Reshaping an antibody against a DUF2004 domain protein

The starting design is an antibody Fv set against a DUF2004 domain-containing protein from a Verrucomicrobiaceae bacterium. Its heavy chain lies along a target helix, its light chain reaches an acidic strand, and both meet a loop between them.

Target: MSRKKTEIIRKRTQTALDAIKSAHGTRGDEYGATLFVSHHLQEIPGEYWEEHCKTATPTPAQVLGLLELRSDFDDDDDDFSSFDFTLPGEATDYVLCVTINDDGEVEDISMES

Starting design: VH: EVQLVESGGALVQPGRSLRLSCAASGFTSGLIIDHWVRQAPGKGLEWVSGILVDSGTKGYADSVKGRFTISRDNAKNSLYLQVNSLRAEDTALYYCVKKVIELDPPRGFQIKSDYWGQGTLVTVSS VL: DIVMTQFPLSLPVTPGEPASISCRSSQSLRFFKRRNVLDWYLQKPGQSPQLLIYLASKRASGVPDRFSGSGSGTDFTLKISRVEAEDVGVYYCMQYLSTSTFGQGTRLEIK

Predicted starting complex, target first:
């Protein structure tokens, strides 16, 4: 992985995580981070949250703090426009997908499968 | 499925207060946003307030800020609106509304559903 | 609050003919750069409102495909390809970018 590509990925990962945090709890985010947190708090047993957050009833911030980048960029990739995040331990088949345009601006945050 | 029953509307004098309630029944999953929407007699719909059930994040229309307070009791699945310093222009039928966003499990498509009660009437008159 | 303006306010139609209702917002309704957070509702006479269209263009469950929504940013349109007697009522657009605001309503009547 070139130094230039690694820097782009690092910067865009930070951009995506910052956008996720700022979008959560806003009305317009009904299909993104807010939906992701609500779905998983309802569907994942408390034992999982006790293991990963040290509480059976985590806050939204604690859930978002568990997000791991799932996207796999290799040396052949030149398109760093889609960043998929998910929960550790294969707890879900869903991802929180952030799309970023050529100018480095977030276009969308959506819960995907 | 989901049923919403509002209560607490009454005939009151200006400056008084009421507490509106909405009892919800039926199971829902996904993202839930509860709202109060009002409709003055013969007039259009006016959004009043909303609350995201998970986070408790609240919003208010400019016309009611500082006078109205939305809240939930999650254990009872009940929504409340404290309406203070009532004015003649607050006269309306107040609807409880539950918006639900969920995924279609086979495909991951987002589905939005709206549930409305029949409303509770608030009349503010001298 | 974001102001929502509907046109026309009164829409008499002949059964079987198409109808078109416009909705304009005082600012863009794009969440980030893509999602248009705009819904359409119908309130039939004597009934509570019902959701027709969400995200500007997606039909709610049970809504006939003669209803379609389009538009982006600040300008949105609801179309009914062939109006039926059961479509009579008041149509509202509603934005939900942060708070929510309804348009003033469009009364659709059979002439």
């Amino acid at each position: 992985m070139s130094r230039k590509k690694t820097e782009i990925i690092r910067k865009r990962t930070q951009t995506a995580l910052d956008a996720i945090k700022s979008a959560h709890g806003t009305r317009g985010d009904e299909y993104g981070a807010t939906l992701f947190v609500s779905h998983h708090l309802q569907e994942i047993p408390g034992e999982y949250w006790e293991e990963h957050c040290k509480t059976a009833t985590p806050t939204p911030a604690q859930v978002l703090g568990l997000l791991e980048l799932r996207s796999d960029f290799d040396d052949d990739d030149d398109d760093f426009s889609s960043f998929d995040f998910t929960l550790p331990g294969e707890a879900t088949d869903y991802v929180l997908c952030v799309t970023i345009n050529d100018d480095g601006e977030v276009e969308d945050i959506s819960m995907e499968s | 499925e989901v049923q919403l029953v509002e209560s607490g509307g009454a005939l009151v004098q200006p400056g008084r207060s009421l507490r509106l309630s909405c009892a919800a029944s039926g199971f829902t999953s996904g993202l839930i946003i509860d709202h109060w929407v009002r409709q003055a007699p013969g007039k259009g719909l006016e959004w009043v307030s909303g609350i995201l059930v998970d986070s408790g994040t609240k919003g208010y229309a400019d016309s009611v800020k500082g006078r109205f307070t939305i809240s939930r009791d999650n254990a009872k699945n009940s929504l409340y609106l404290q309406v203070n310093s009532l004015r003649a222009e607050d006269t309306a039928l107040y609807y409880c509304v539950k918006k639900v966003i969920e995924l279609d499990p086979p495909r991951g498509f987002q589905i939005k559903s709206d549930y409305w009660g029949q409303g509770t009437l608030v009349t503010v008159s001298s | 609050d974001i102001v929502m303006t509907q046109f026309p306010l009164s829409l008499p139609v002949t059964p079987g003919e198409p109808a078109s209702i416009s909705c304009r917002s005082s600012q863009s309704l794009r969440f980030f750069k893509r999602r248009n957070v705009l819904d359409w509702y119908l309130q039939k006479p004597g009934q509570s409102p019902q959701l027709l269209i969400y995200l500007a263009s997606k039909r709610a469950s049970g809504v006939p495909d003669r209803f379609s929504g389009s538009g982006s940013g600040t300008d949105f349109t609801l179309k009914i390809s062939r109006v039926e007697a059961e479509d009579v009522g008041v149509y509202y657009c509603m934005q939900y970018l942060s708070t929510s605001t309804f348009g003033q309503g469009t009364r659709l009547e059979i002439k």

Every structure and outcome here is computed, and no affinity has been measured. Numbering runs sequentially along each chain, with no antibody scheme. Binder residues are marked heavy or light, and the parent is the best design so far.

Scoring of the first trial, light Phe32Ser/Arg34His, places it below the starting design. Light Phe32 packs against target Ala19, Ala23, Val106, Glu107 and Ile109, whereas serine reaches only Asp108. Histidine gives up the salt bridge from light Arg34 to target Glu107. Either loss could explain the drop.

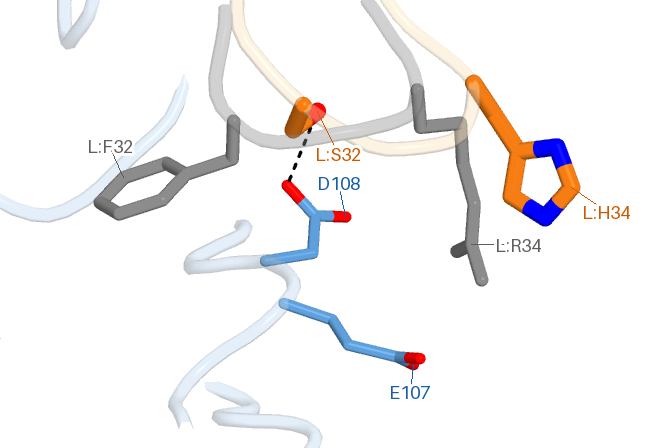
Light Phe32Ser/Arg34His near target Glu107 and Asp108, with the old binder laid onto the new pose, old side chains gray, new ones orange and target residues blue. Each close-up shows one of several predicted models, with close polar atoms joined by dashes; only those that persist from model to model count as bonds in the text.

The heavy Ile33Tyr/Gln110Tyr variant is predicted to gain affinity. Heavy position 33 trades packing on target Glu30 for Arg27. In CDR-H3, Tyr110 keeps glutamine's contacts with target Tyr31 and the Met111 backbone, adding a hydrogen bond to the Tyr31 backbone and packing on Leu35. Tyrosine's mix of ring and hydroxyl plausibly suits this partly polar surface. Both changes enter the parent.

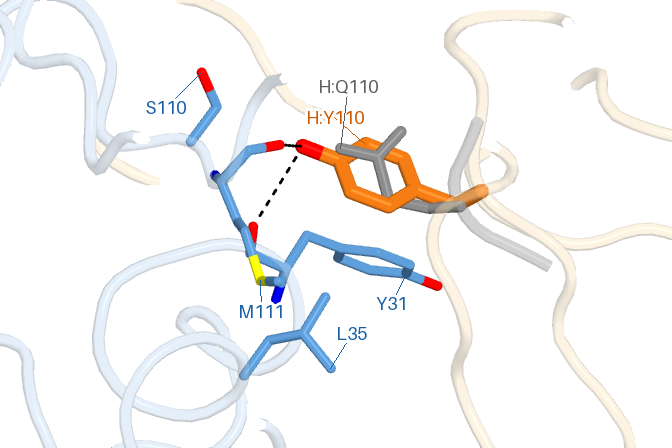
Heavy Gln110Tyr with target Tyr31, Leu35, Ser110 and Met111.

The modelled interaction of heavy Tyr33Thr with light Phe32Leu keeps about the parent's strength. Threonine loses the packing on target Arg27, but heavy His35 picks it up, perhaps compensating. Leucine leaves target Ala23 and Val106 and lies along Glu107, Asp108 and Ile109. The parent stays.

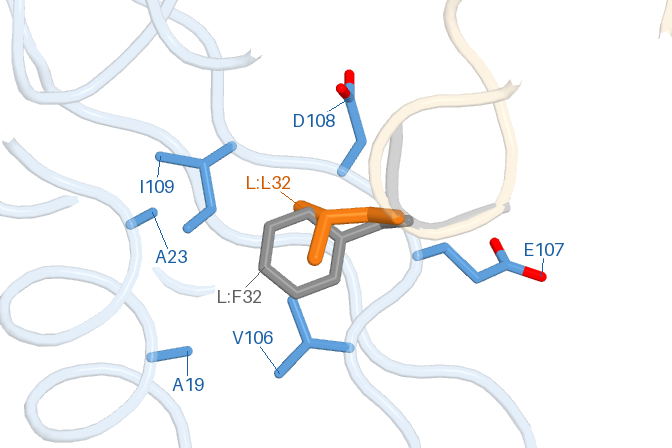
Light Phe32Leu with target Ala19, Ala23 and Val106 through Ile109.

Heavy Ser55His with light Phe32Ile/Arg35Leu scores below the parent. Histidine adds packing on target His24, Gly25 and Pro60, and isoleucine keeps most of phenylalanine's contacts. Leucine, however, cannot replace the salt bridge from light Arg35 to target Asp108, a likely cost on this acidic strand.

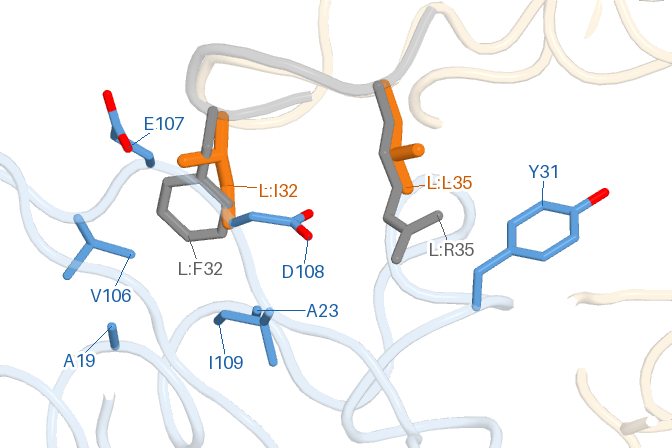
Light Phe32Ile/Arg35Leu with target Tyr31, Glu107, Asp108 and nearby residues.

The variant carrying heavy Asp54Asn and light Phe32Leu/Ser100Asp gains predicted affinity. Heavy Asp54 hydrogen-bonds to target His24, while asparagine, which can both donate and accept, bonds to Ser38 and Gln42 on the helix. Light Asp100 turns serine's hydrogen bond with target Arg27 into a salt bridge. Leucine sits as it did in the earlier level trial, so the polar changes seem the likelier contributors. All three carry forward.

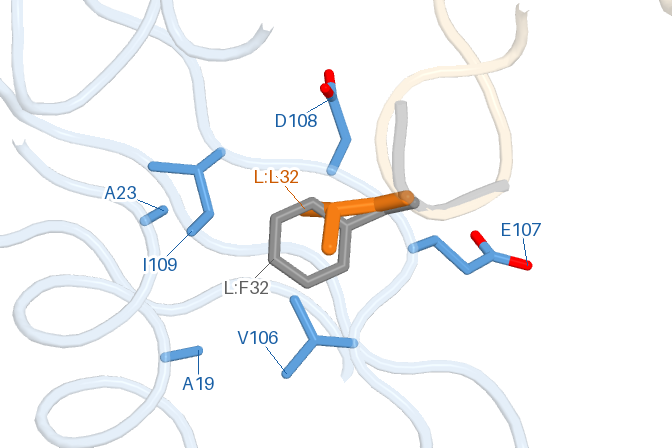
Light Phe32Leu with target Ala19, Ala23 and Val106 through Ile109.

With heavy Gly30Tyr and light Phe31Lys/Leu32Tyr, the computed interaction is far weaker than the parent's. Heavy Tyr30 replaces a backbone bond to target Gln42 with side-chain contacts to His39, Gln42 and Glu43, and light Tyr32 adds Val106. Lysine bonds to target Thr26 but loses phenylalanine's packing on Asp29. Heavy Ile32 and Leu52 also leave target Thr34, so the new contacts may come at the expense of the overall fit.

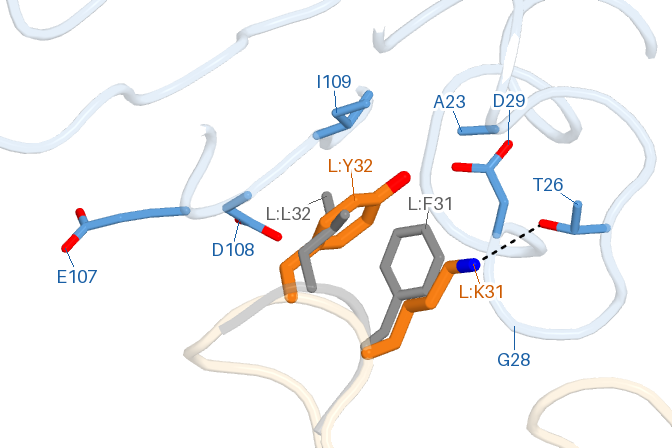
Light Phe31Lys/Leu32Tyr with target Thr26, Gly28, Asp29 and Glu107 through Ile109.

Scoring puts heavy Leu103Ile with light Tyr96Phe level with the parent. Isoleucine releases target Glu112 and Ser113 but holds Tyr94 and Met111. Phenylalanine loses contact with target Tyr31, hydrogen bond included, while still packing on Arg27 and Glu30. The retained packing appears sufficient, and the parent stands.

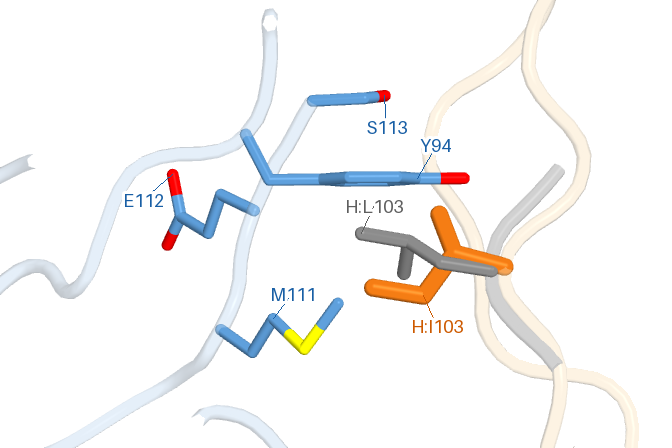
Heavy Leu103Ile with target Tyr94, Met111, Glu112 and Ser113.

The combination of heavy Val53Leu and light Phe31Leu/Asp100Trp is predicted to lose much of its affinity. No reliable pose emerges, so its contacts cannot be read. In the parent, heavy Val53 only grazes target Gln42, light Phe31 covers target Gly28 and Asp29, and light Asp100 pairs with target Arg27. Tryptophan necessarily removes that charge pairing, though it may not be the only problem.

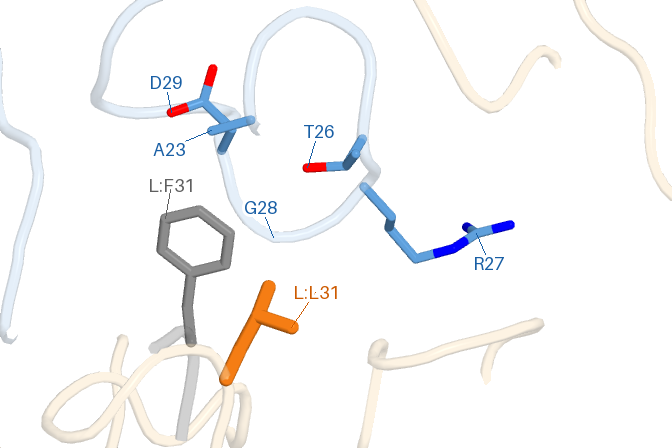
Light Phe31Leu with target Ala23 and Thr26 through Asp29.

The modelled interaction of heavy Leu31Tyr with light Leu55Glu/Tyr96Asp loses a great deal of strength. Heavy Tyr31 drops the backbone bond to target Gln42, and light Glu55 hardly reaches target Tyr31, where leucine packs. Light Asp96 forms a salt bridge with target Arg27 but sits close to Glu30. Repulsion and lost packing probably outweigh the bridge.

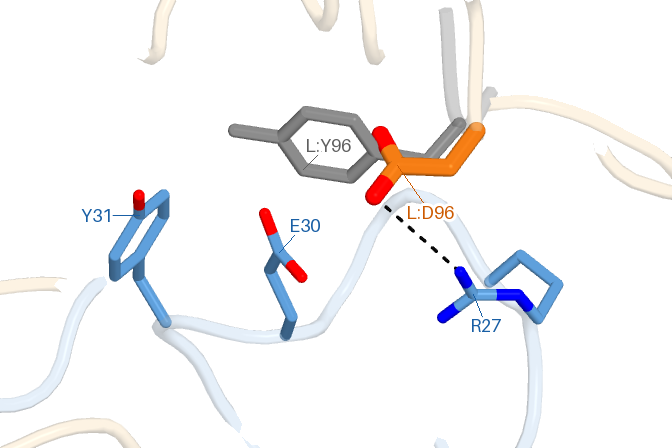
Light Tyr96Asp with target Arg27, Glu30 and Tyr31.

Heavy Ile101Leu with light Tyr96Phe scores about level and is not kept. Leucine packs on target Glu30, Tyr31 and Leu35 just as isoleucine does. Phenylalanine again lacks the bond to target Tyr31 but preserves the ring's packing, suggesting that the hydroxyl is dispensable.

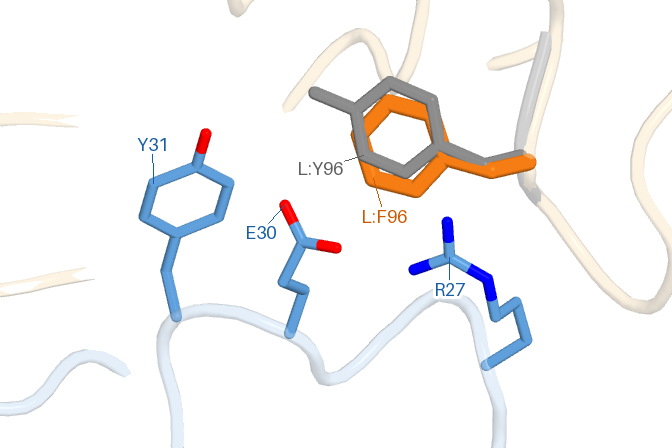
Light Tyr96Phe with target Arg27, Glu30 and Tyr31.

The variant with heavy Ser29Arg and light Phe31His keeps roughly the parent's predicted affinity. Arginine converts a hydrogen bond with target Glu43 into a salt bridge. Histidine, another flat ring, still covers target Gly28 and Asp29 and bonds to the Gly28 backbone. Lost heavy-chain contacts with the helix may offset these additions, and the parent remains.

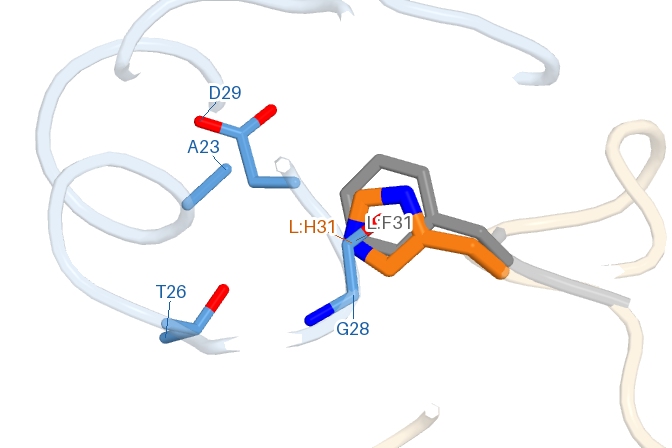
Light Phe31His with target Ala23, Thr26, Gly28 and Asp29.

The computed interaction of heavy Leu31Trp with light Asp39Ile is weaker than the parent's. Tryptophan keeps the backbone bond to target Gln42, and light position 39 goes from brushing target Tyr31 to no lasting contact. These local contacts explain little. The cost may be indirect, since heavy Asn54, Thr57 and Lys112 lose bonds to target Gln42, Gly25 and Tyr31, respectively.

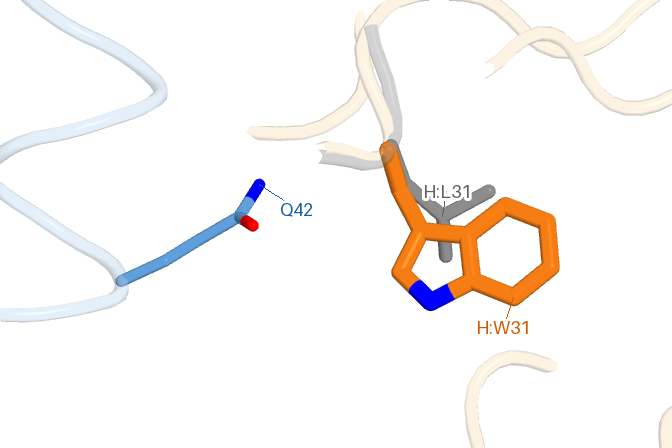
Heavy Leu31Trp beside target Gln42.

Scoring places heavy Leu52Ser with light Phe31Lys far below the parent. Serine is too small to reproduce leucine's packing on target Gly25 and Thr34, and lysine again holds Gly28 without Asp29. Heavy-chain bonds to target Gln42 and Glu43 also disappear. Both lysine variants fare badly, although neither isolates that change.

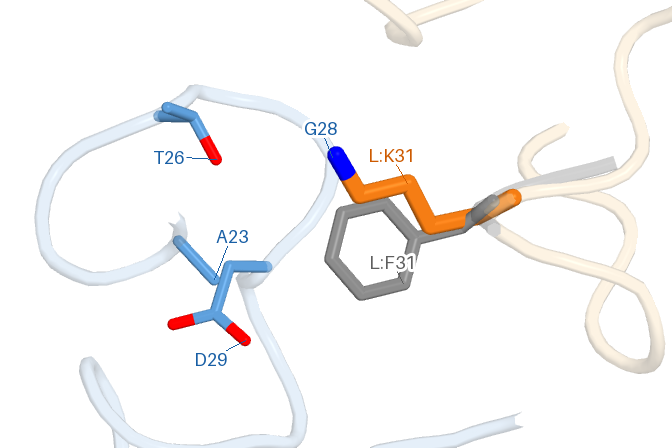
Light Phe31Lys with target Ala23, Thr26, Gly28 and Asp29.

The heavy Gly30Asn/Pro105Ala variant is expected to keep about the same affinity. Asparagine exchanges the backbone bond to target Gln42 for a bond to His39, while alanine loses proline's backbone bond to target Ser113. Neither original bond seems essential, and the parent is retained.

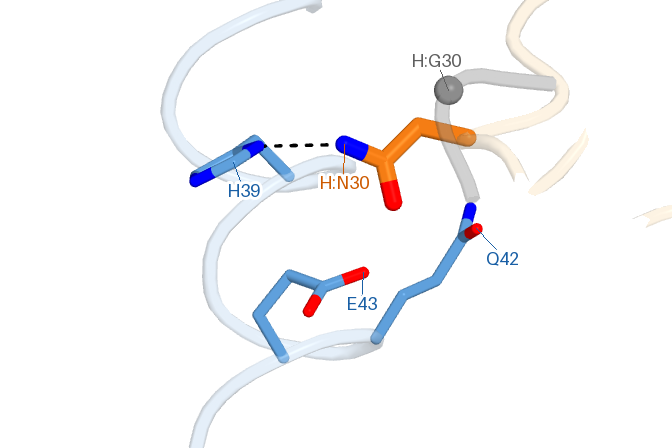
Heavy Gly30Asn with target His39, Gln42 and Glu43.

The modelled interaction of heavy Ser29Ile/Asn54His also holds near the parent's strength, so neither change is adopted. Isoleucine gives up serine's bond to target Glu43, apparently at little cost. Histidine keeps asparagine's bond to target Ser38 and packing on Leu41, and now packs against Gln42 instead of bonding to it.

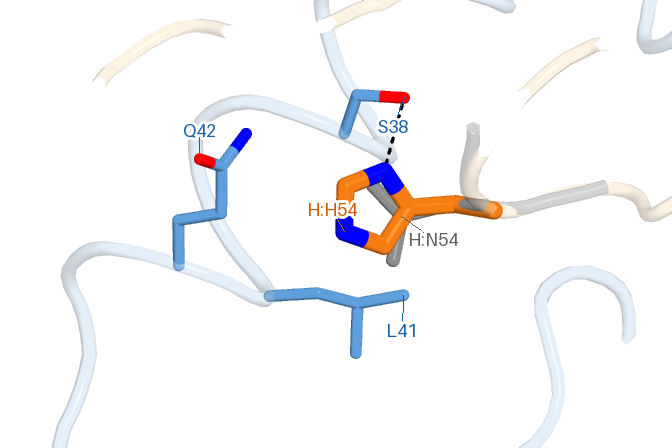
Heavy Asn54His with target Ser38, Leu41 and Gln42.

Heavy Leu31Arg with light Leu32Asp/Asp100Pro scores far below the parent, and its pose is too uncertain to interpret. Arginine replaces a residue whose backbone bonds to target Gln42. Aspartate would bring negative charge to where leucine packs on target Glu107 and Asp108, and proline cannot form the salt bridge to target Arg27. Any of these could contribute.

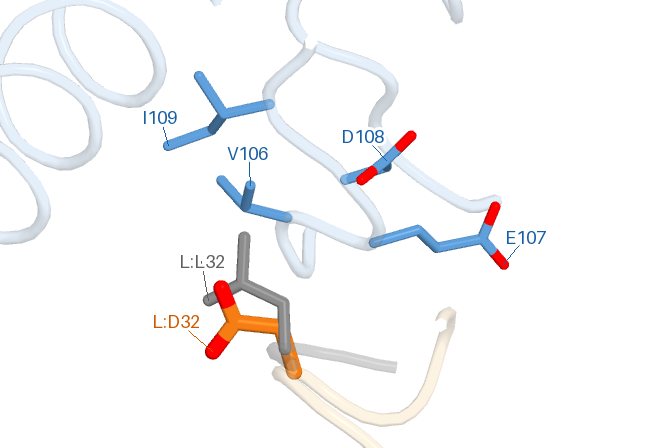
Light Leu32Asp near target Val106 through Ile109, with the variant laid onto the earlier design's pose.

The best design overall carries heavy Ile33Tyr/Asp54Asn/Gln110Tyr and light Phe32Leu/Ser100Asp. It is predicted to bind far better than the start, with a confidently modelled interface.

Final design: VH: EVQLVESGGALVQPGRSLRLSCAASGFTSGLIYDHWVRQAPGKGLEWVSGILVNSGTKGYADSVKGRFTISRDNAKNSLYLQVNSLRAEDTALYYCVKKVIELDPPRGFYIKSDYWGQGTLVTVSS VL: DIVMTQFPLSLPVTPGEPASISCRSSQSLRFLKRRNVLDWYLQKPGQSPQLLIYLASKRASGVPDRFSGSGSGTDFTLKISRVEAEDVGVYYCMQYLSTDTFGQGTRLEIK

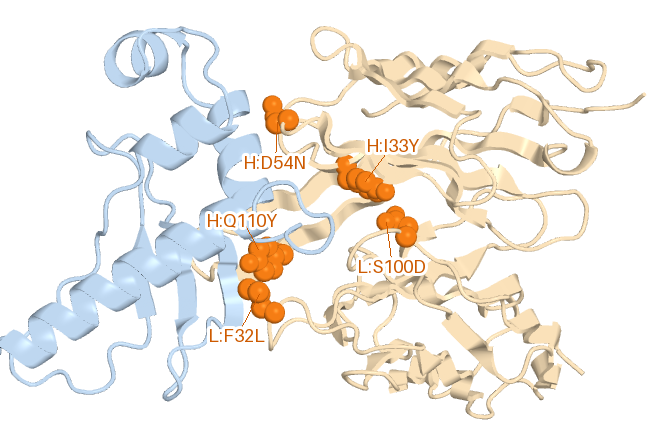
The final complex, with the target pale blue, the binder pale orange and side chains that differ from the start shown as orange spheres.

Since every trial combines changes, the preferences at single positions are inferences. Around the target's Arg27 loop, the predictions favor aspartate at light 100, a ring at light 31 and an aromatic residue at light 96, with heavy Lys112 pairing with target Glu30. On the acidic strand, they favor arginines at light 34 and 35 for target Glu107 and Asp108, beside leucine or phenylalanine at light 32.

Along the target helix and its neighbors, they favor tyrosine at heavy 110, leucine at heavy 52, leucine or isoleucine at heavy 101 and 103, and asparagine or histidine at heavy 54 facing target Ser38. Heavy 29 and 33 look more forgiving. The predictions argue against larger residues at heavy 31, lysine at light 31, new acids beside target Glu30 or the acidic strand, and giving up the light chain's salt bridges to target Arg27, Glu107 and Asp108.